The site on this target, an MD-2-related lipid-recognition domain-containing protein from Araneoidea, poses a mixed chemical problem. Its strands expose nonpolar side chains, while the loops beside them carry charges and polar groups that are costly to take out of water. The binder, an antibody Fv made of VH and VL chains, faces both kinds of surface.

Target sequence: MYLKALFFALVINYAASEQVPFVPCKGQSAVLSVAITPCNSKQIEGWKTCLLPHESRVRVEAAVLAPFSASQLEVVASANLNGHTIPLPNSGSNPCLENITPGCPVKEDRMYIFTFHFDVLKYYPSGRMQILFLVRDKKSKRNIGCVKLPVVIRGH

Starting design: VH: EVQLVESGAEVKKPGASVKVSCKASGYTFTDSLITWVRQAPGQGLEWMGWIYPLLAVTNYAQRLQGRVTMTTDTSTSTAYMELRSLRSDDTAVYYCARLNFEKVKGRNLTLAPWGQGTLVTVSS VL: DIQMTQSPSSLSASVGDRVTITCRASQSIRTSVNWYQQKPGKAPKLLISAASNLQSGVPSRFSGSGSGTDFTLTISSLQPDDFATYYCQQGGIMPLTFGQGTKLEIK

The predicted pose of the binder on its target:
Amino acid sequence: MYLKALFFALVINYAASEQVPFVPCKGQSAVLSVAITPCNSKQIEGWKTCLLPHESRVRVEAAVLAPFSASQLEVVASANLNGHTIPLPNSGSNPCLENITPGCPVKEDRMYIFTFHFDVLKYYPSGRMQILFLVRDKKSKRNIGCVKLPVVIRGH
Amino acid sequence: EVQLVESGAEVKKPGASVKVSCKASGYTFTDSLITWVRQAPGQGLEWMGWIYPLLAVTNYAQRLQGRVTMTTDTSTSTAYMELRSLRSDDTAVYYCARLNFEKVKGRNLTLAPWGQGTLVTVSS
Amino acid sequence: DIQMTQSPSSLSASVGDRVTITCRASQSIRTSVNWYQQKPGKAPKLLISAASNLQSGVPSRFSGSGSGTDFTLTISSLQPDDFATYYCQQGGIMPLTFGQGTKLEIK
Repeated sequence: MYLKALFFALVINYAASEQVPFVPCKGQSAVLSVAITPCNSKQIEGWKTCLLPHESRVRVEAAVLAPFSASQLEVVASANLNGHTIPLPNSGSNPCLENITPGCPVKEDRMYIFTFHFDVLKYYPSGRMQILFLVRDKKSKRNIGCVKLPVVIRGH
Repeated sequence: EVQLVESGAEVKKPGASVKVSCKASGYTFTDSLITWVRQAPGQGLEWMGWIYPLLAVTNYAQRLQGRVTMTTDTSTSTAYMELRSLRSDDTAVYYCARLNFEKVKGRNLTLAPWGQGTLVTVSS
Repeated sequence: DIQMTQSPSSLSASVGDRVTITCRASQSIRTSVNWYQQKPGKAPKLLISAASNLQSGVPSRFSGSGSGTDFTLTISSLQPDDFATYYCQQGGIMPLTFGQGTKLEIK
């Protein structure tokens, strides 16, 4: 992992970026990798799972091979807790503003890095949760990329 | 015509590092991922990871995390794979291959063409 | 990760025989299976993409079929040039995974 901007990652407990497994959404996924920063991972039921403290800000970076060209995109973001789905605050946002490298429009068969931030609010229950991140064409509602990420929320 | 040409065979001792090169021609180097795959003698194919040259984004097989680094030099259209802390079970032929996206119902990722392979022998 | 299981692991056949090699995915990957041929000392060569799409320059005696979890590579009339190891690979979901290979030998 080349987070050289964080090269002062002191031995004193700064969590590093980690590549993690992910669950593709319905159908086959255009997503080629996911990295989470910070991630203090553990193996949980055969999955490398990030442990995310309350009151932390988490960066999720997804490498996506665009399945078609699109210029107007939207984010769908939610959490699933025991079968119950809750929309996340960044749902409905325009990722073209600051969340896509190198930027919009996305072109078919080109790779893009989608960056999402997730704030682990203090009232989120501790325990397992699955986070959905989806980017889709705003007009057609066709998915550009979609992942489900199992994570664990924990106290300090 | 698309071609990938790898560097020559190497003999290494345990604990050393090796860096294999893969020079691409016949396409726009930054448009496609380069994938690395290795094959131990008499064994099957093991995916090692890929690099996207345009953004220098990588993804590595979990078993190799911490020991492998993939890089590119876009001015020479060359990809590199470095494997550190070599062990005898790292003896293998190392291939680079271009990763292609095929649009069918759903998605399909293929590897073509392949480099000719680089034998790396790790022995005491 | 999606496991790809090939069978048989090896096969002896004569020139002119019809040969069938199978590959099973641990979960559905629709038609996202590719077939490679590898001769000793050579790199793998893509023969068939997306279960049934024959690559340019590959003889028409090669064919592929299947969807979901079960896939087949068929050589209709085996030729001397076809003795090699064959690999299936799923290309639908990262990470990419290969079958263990099927060695096709002359009887």

All structures and outcomes here are computed, so they are plausible estimates rather than measurements. Residues are numbered sequentially along each chain, not by an antibody scheme. Each mutant is compared with the baseline, the best design so far, and a substitution is carried forward only if it improves on that design.

## VH position 104

Could proline in place of VH Val104 give the binder a tighter hold on the target?

No, the predicted hold stays similar. Neither residue makes steady contact with the target from this CDR-H3 position. Nearby, VH Arg107 loses its packing and hydrogen bond with target Leu65, apparently at little cost. Valine stays.

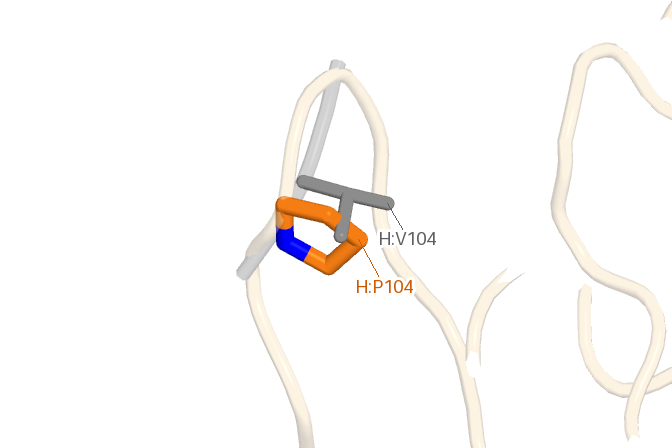
Proline in place of VH Val104, with the old side chain gray and the new one orange; target residues, blue in close-ups, are too distant to appear. The close-ups each come from a single predicted structure, whose polar contacts are dashed; the text counts only contacts that most of the models share.

## VH position 52

For binding, is leucine in place of VH Tyr52 an upgrade or a downgrade?

A large predicted downgrade. This CDR-H2 tyrosine rests against target Met111 and hydrogen-bonds to its backbone. The mutant cannot be placed reliably on the target, so its contacts are unknown, but leucine lacks both the ring and the hydroxyl, and either loss may matter.

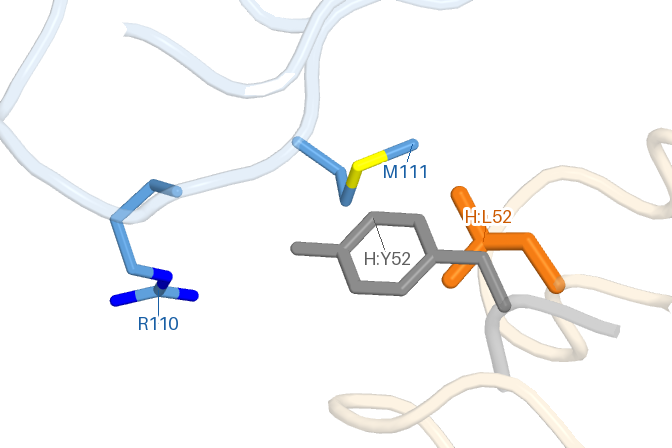
Leucine in place of VH Tyr52, with target Arg110 and Met111.

## VH position 101

What does leucine in place of VH Phe101 do to the interaction?

It tightens the modelled interaction. Phenylalanine touches target Leu65 and Asp109, whereas leucine keeps only the nonpolar partner, Leu65. Elsewhere, VH Val57 reaches target Met111 and VH Asn59 hydrogen-bonds to target Gln19, although VH Arg107 lets go of Leu65. The smaller side chain may allow the binder to settle more comfortably. This mutant becomes the baseline.

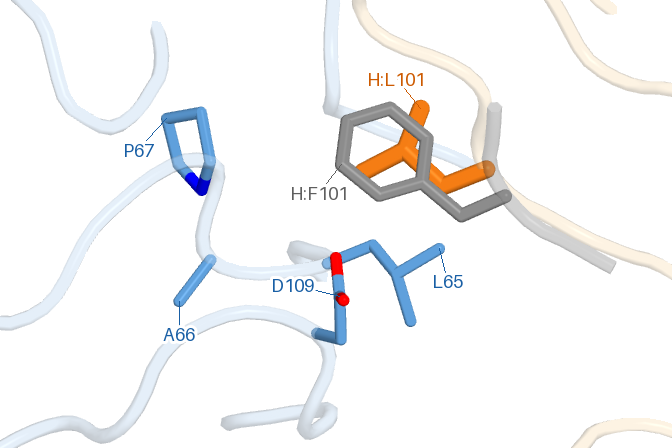
Leucine in place of VH Phe101, with target Leu65, Pro67 and Asp109.

## VL position 93

Does aspartate in place of VL Ile93 retain, exceed or fall short of the baseline's binding?

It is predicted to fall short. This CDR-L3 isoleucine lies against target Pro24, while aspartate only grazes target Gln28 and Ser29. Despite some new VH contacts, target Met111 loses its packing with VH Trp50 and Val57 and its hydrogen bond from VH Tyr52. A carboxylate probably suits the proline ring poorly and shifts the fit.

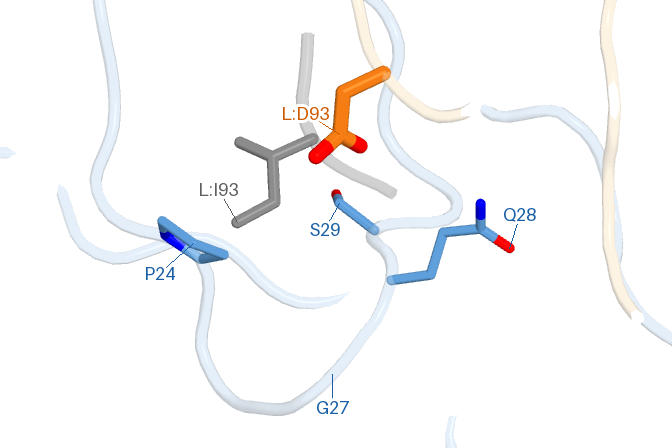
Aspartate in place of VL Ile93, with target Pro24, Gln28 and Ser29.

## VH position 109

Is serine in place of VH Leu109 affinity-enhancing, affinity-reducing or affinity-neutral?

Strongly affinity-reducing, as computed. Leucine only brushes target Leu32 and Leu65, yet the mutant has no dependable bound arrangement. Such light contacts do not explain so large a loss; perhaps leucine also supports the shape of CDR-H3.

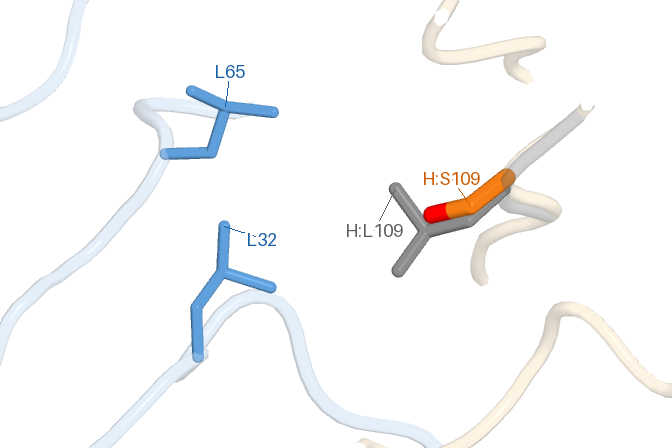
Serine in place of VH Leu109, overlaid on the baseline pose, with target Leu32 and Leu65.

## VL position 93 again

Could threonine in place of VL Ile93 tighten the binder's hold?

Yes, a tighter hold is predicted. Threonine, branched like isoleucine and uncharged, preserves the contact with target Pro24 that aspartate gives up. VL Gly92 gains a backbone-to-backbone hydrogen bond with target Ser29, and VH Leu101 reaches target Pro67. VH Arg107 leaves target Ala30 and bonds to the backbone of target Ile144. The benefit may come from these surrounding adjustments. Thr93 joins the baseline.

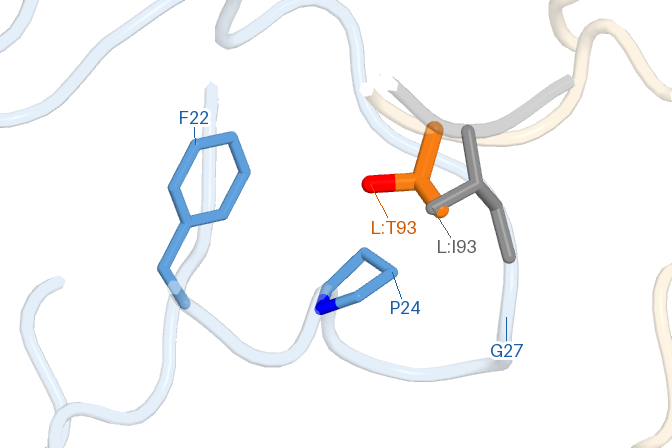
Threonine in place of VL Ile93, with target Phe22, Pro24 and Gly27.

## VL position 30

Is tyrosine in place of VL Arg30 an upgrade or a downgrade?

Neither; the prediction is a sideways move. Both side chains lean on target Gln28 from CDR-L1, which suggests that this contact does not need a positive charge. Arginine stays.

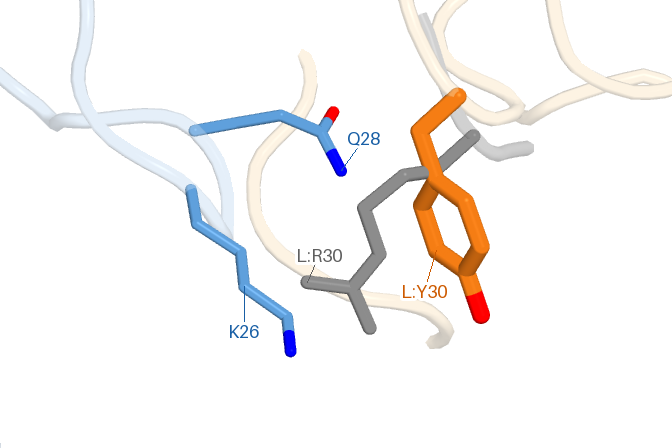
Tyrosine in place of VL Arg30, with target Lys26 and Gln28.

## VH position 107

How does threonine in place of VH Arg107 affect the interaction?

It is expected to tighten it. Arginine touches target Pro67 and hydrogen-bonds to the backbone of target Asn143 and Ile144. Threonine instead sits against target Ser29, bonding to the backbone of target Gly27 and Ser29 through its hydroxyl, and to Ser29 through its own backbone. A short polar side chain seems well matched to this loop.

VH Leu101 also gains target Ser29 and Ala30, and VH Leu55 gains target Met111, though VL Gly92 loses its bond to the Ser29 backbone. Thr107 is carried forward.

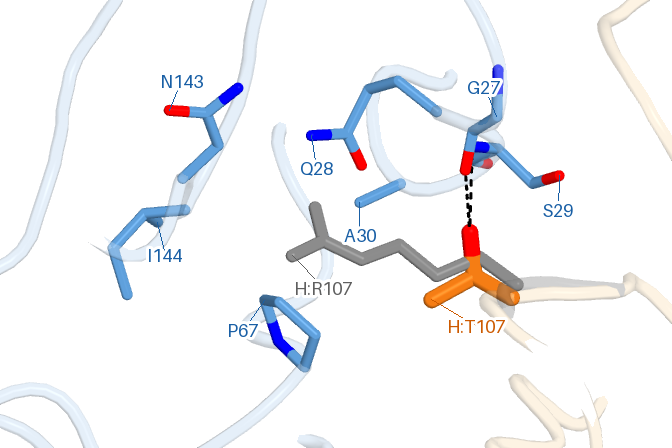
Threonine in place of VH Arg107, with target Gly27, Ser29, Pro67, Asn143 and Ile144.

## VL position 30 again

On this new baseline, does tyrosine in place of VL Arg30 retain, exceed or fall short of the existing binding?

It retains the predicted binding. Arginine now lies against target Lys26, bringing like charges together. Tyrosine removes that pairing but only skims target Gly27, so relief from repulsion may be offset by lost packing.

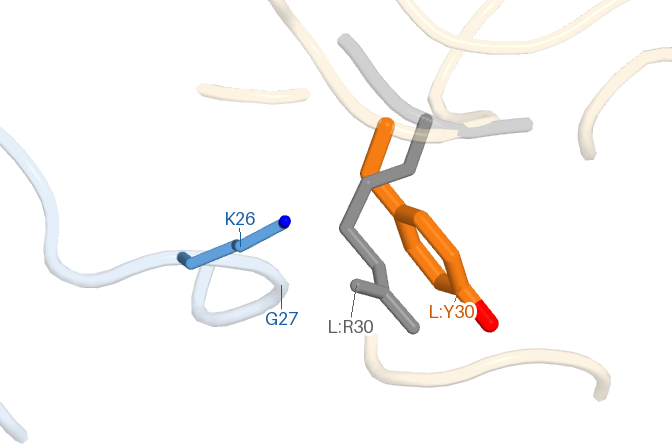
Tyrosine in place of VL Arg30, with target Lys26 and Gly27.

## VL position 91

Does glutamate in place of VL Gly91 enhance affinity, reduce it or leave it alone?

It reduces the computed affinity. Glycine hydrogen-bonds to target Ser29 through its backbone, whereas glutamate uses its side chain. New contacts form with target Phe22 and Arg110, but VH Leu55, Asn59 and Leu101 lose their packing against target Met111, Ser33 and Ser29, respectively. Accommodating a long, charged side chain probably disturbs the wider fit.

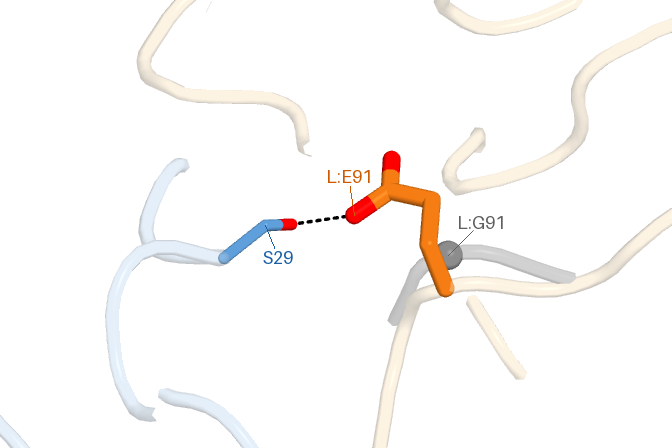
Glutamate in place of VL Gly91, with target Ser29 and the baseline binder overlaid on the mutant pose.

## VH position 109 again

Could glutamate in place of VH Leu109 give a tighter hold?

No, the predicted hold is far looser. In this baseline leucine nestles against target Ser29 and Leu32, and with glutamate no trustworthy complex emerges. Since neutral serine also fares badly, the likely common cause is the loss of a nonpolar side chain.

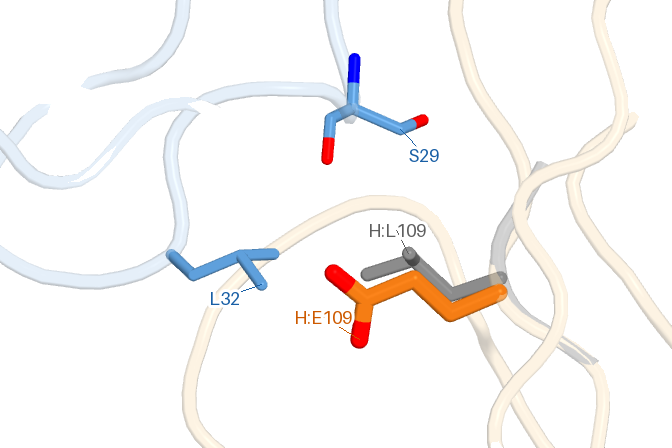
Glutamate in place of VH Leu109, overlaid on the baseline pose, with target Ser29 and Leu32.

## VH position 55

Does tyrosine in place of VH Leu55 upgrade or downgrade binding?

Neither; modelled binding is about level. Leucine touches target Pro102 and Met111, while tyrosine keeps only Pro102. This CDR-H2 position appears to have room for a ring without profiting from it.

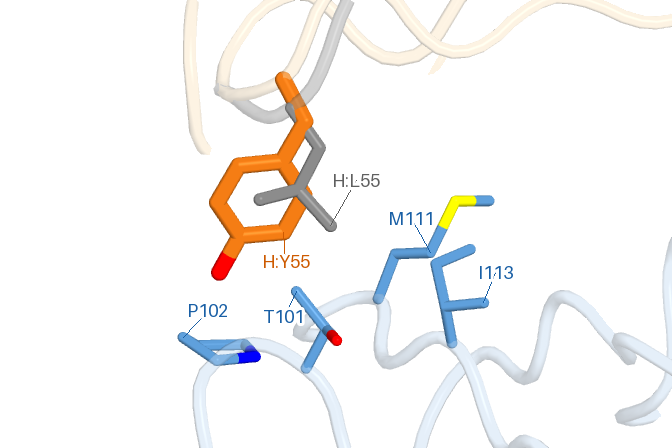
Tyrosine in place of VH Leu55, with target Thr101, Pro102, Met111 and Ile113.

## VH position 52 again

What does isoleucine in place of VH Tyr52 do to the interaction?

It greatly loosens the predicted interaction. Isoleucine still touches target Met111, but loses the hydrogen bond to its backbone and the packing against target Arg110. Nearby contacts shift too, with some gained and others lost, including that between VH Trp50 and Met111. Together with the leucine mutant, this suggests that an aliphatic side chain cannot replace tyrosine here, though neither mutant separates the ring's role from the hydroxyl's.

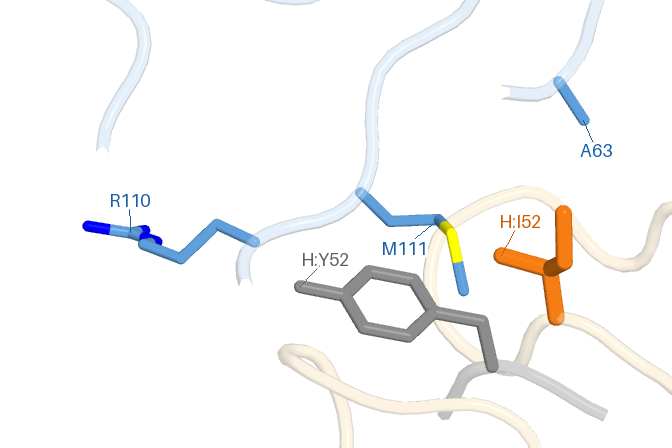
Isoleucine in place of VH Tyr52, with target Ala63, Arg110 and Met111.

## VH position 54

Does valine in place of VH Leu54 match, exceed or fall short of the baseline?

It matches it in predicted binding. Leucine makes only glancing contact with target Arg110, and the shorter valine has no steady partner, so there seems to be little to lose.

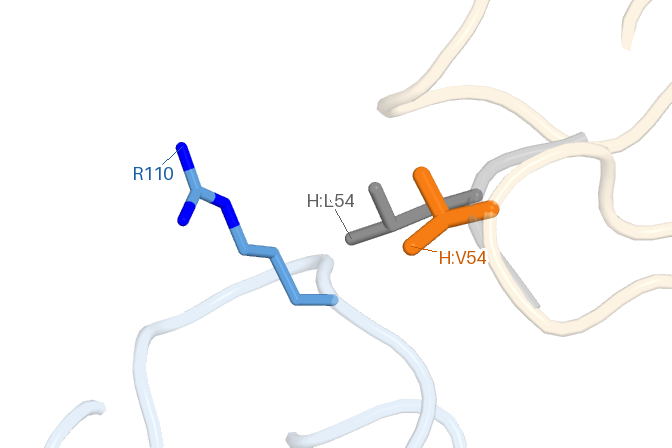
Valine in place of VH Leu54, with target Arg110.

## VL position 92

Is glutamine in place of VL Gly92 affinity-enhancing, affinity-reducing or affinity-neutral?

Affinity-neutral, as modelled. Both residues hydrogen-bond to target Ser29 through their own backbone, and the added side chain finds no partner, which probably explains why little changes.

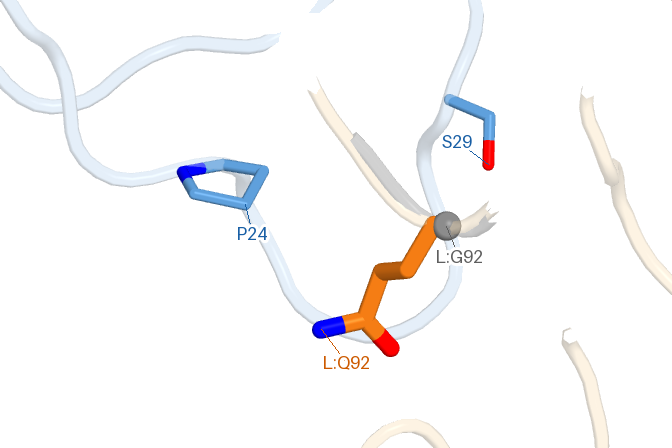
Glutamine in place of VL Gly92, with target Pro24 and Ser29.

## VH position 33

Could tyrosine in place of VH Leu33 strengthen the binder's hold?

No, a much looser hold is predicted. This CDR-H1 leucine fits among target Leu32, Leu65 and Met111, and the mutant's position on the target is left uncertain. Tyrosine is probably too bulky, or too polar at its tip, for that nonpolar cluster.

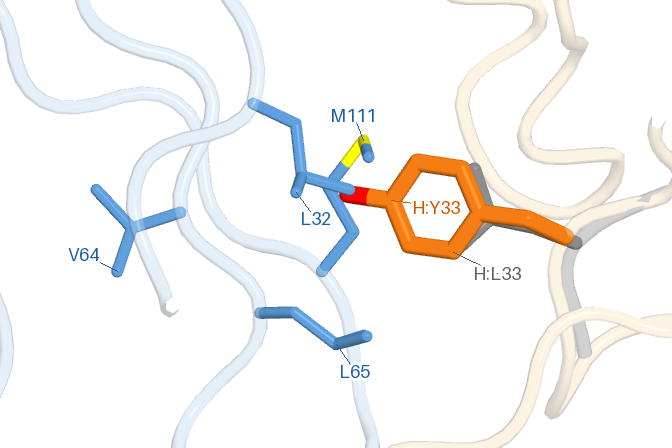
Tyrosine in place of VH Leu33, overlaid on the baseline pose, with target Leu32, Leu65 and Met111.

## What this target wants

The best design carries leucine in place of VH Phe101, threonine in place of VL Ile93 and threonine in place of VH Arg107. It is predicted to bind far better than the starting design, and its interface is modelled with confidence.

Final design: VH: EVQLVESGAEVKKPGASVKVSCKASGYTFTDSLITWVRQAPGQGLEWMGWIYPLLAVTNYAQRLQGRVTMTTDTSTSTAYMELRSLRSDDTAVYYCARLNLEKVKGTNLTLAPWGQGTLVTVSS VL: DIQMTQSPSSLSASVGDRVTITCRASQSIRTSVNWYQQKPGKAPKLLISAASNLQSGVPSRFSGSGSGTDFTLTISSLQPDDFATYYCQQGGTMPLTFGQGTKLEIK

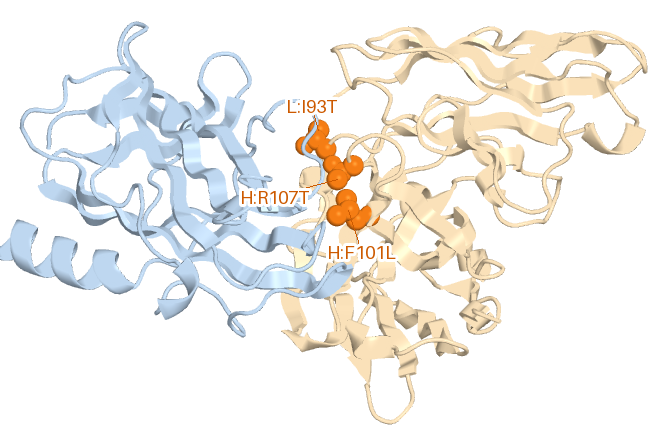
The final complex, with the target pale blue, the binder pale orange and the side chains that differ from the start as orange spheres.

The predictions favor close nonpolar cover for target Leu32, Leu65 and Met111, supplied by leucines at VH 33, 101 and 109 alongside VH Trp50, VH Val57 and VL Met94. They favor tyrosine at VH 52, where it both packs and hydrogen-bonds to the Met111 backbone.

Along the target loop from Pro24 to Ser29, they favor small, uncharged side chains: threonine at VH 107 for hydrogen bonding and at VL 93 for packing, with the backbone of VL 91 and 92 holding Ser29. Modelled salt bridges link VH Asp31 to target Arg110 and VH Lys103 to target Glu108 and Asp109, though no mutant tests them.

VH 54, 55 and 104 and VL 30 and 92 tolerate the substitutions tried, without gain. The predictions argue against aliphatic replacements at VH 52, polar or charged residues at VH 109, a bulky tyrosine at VH 33, and acidic side chains at VL 91 or 93.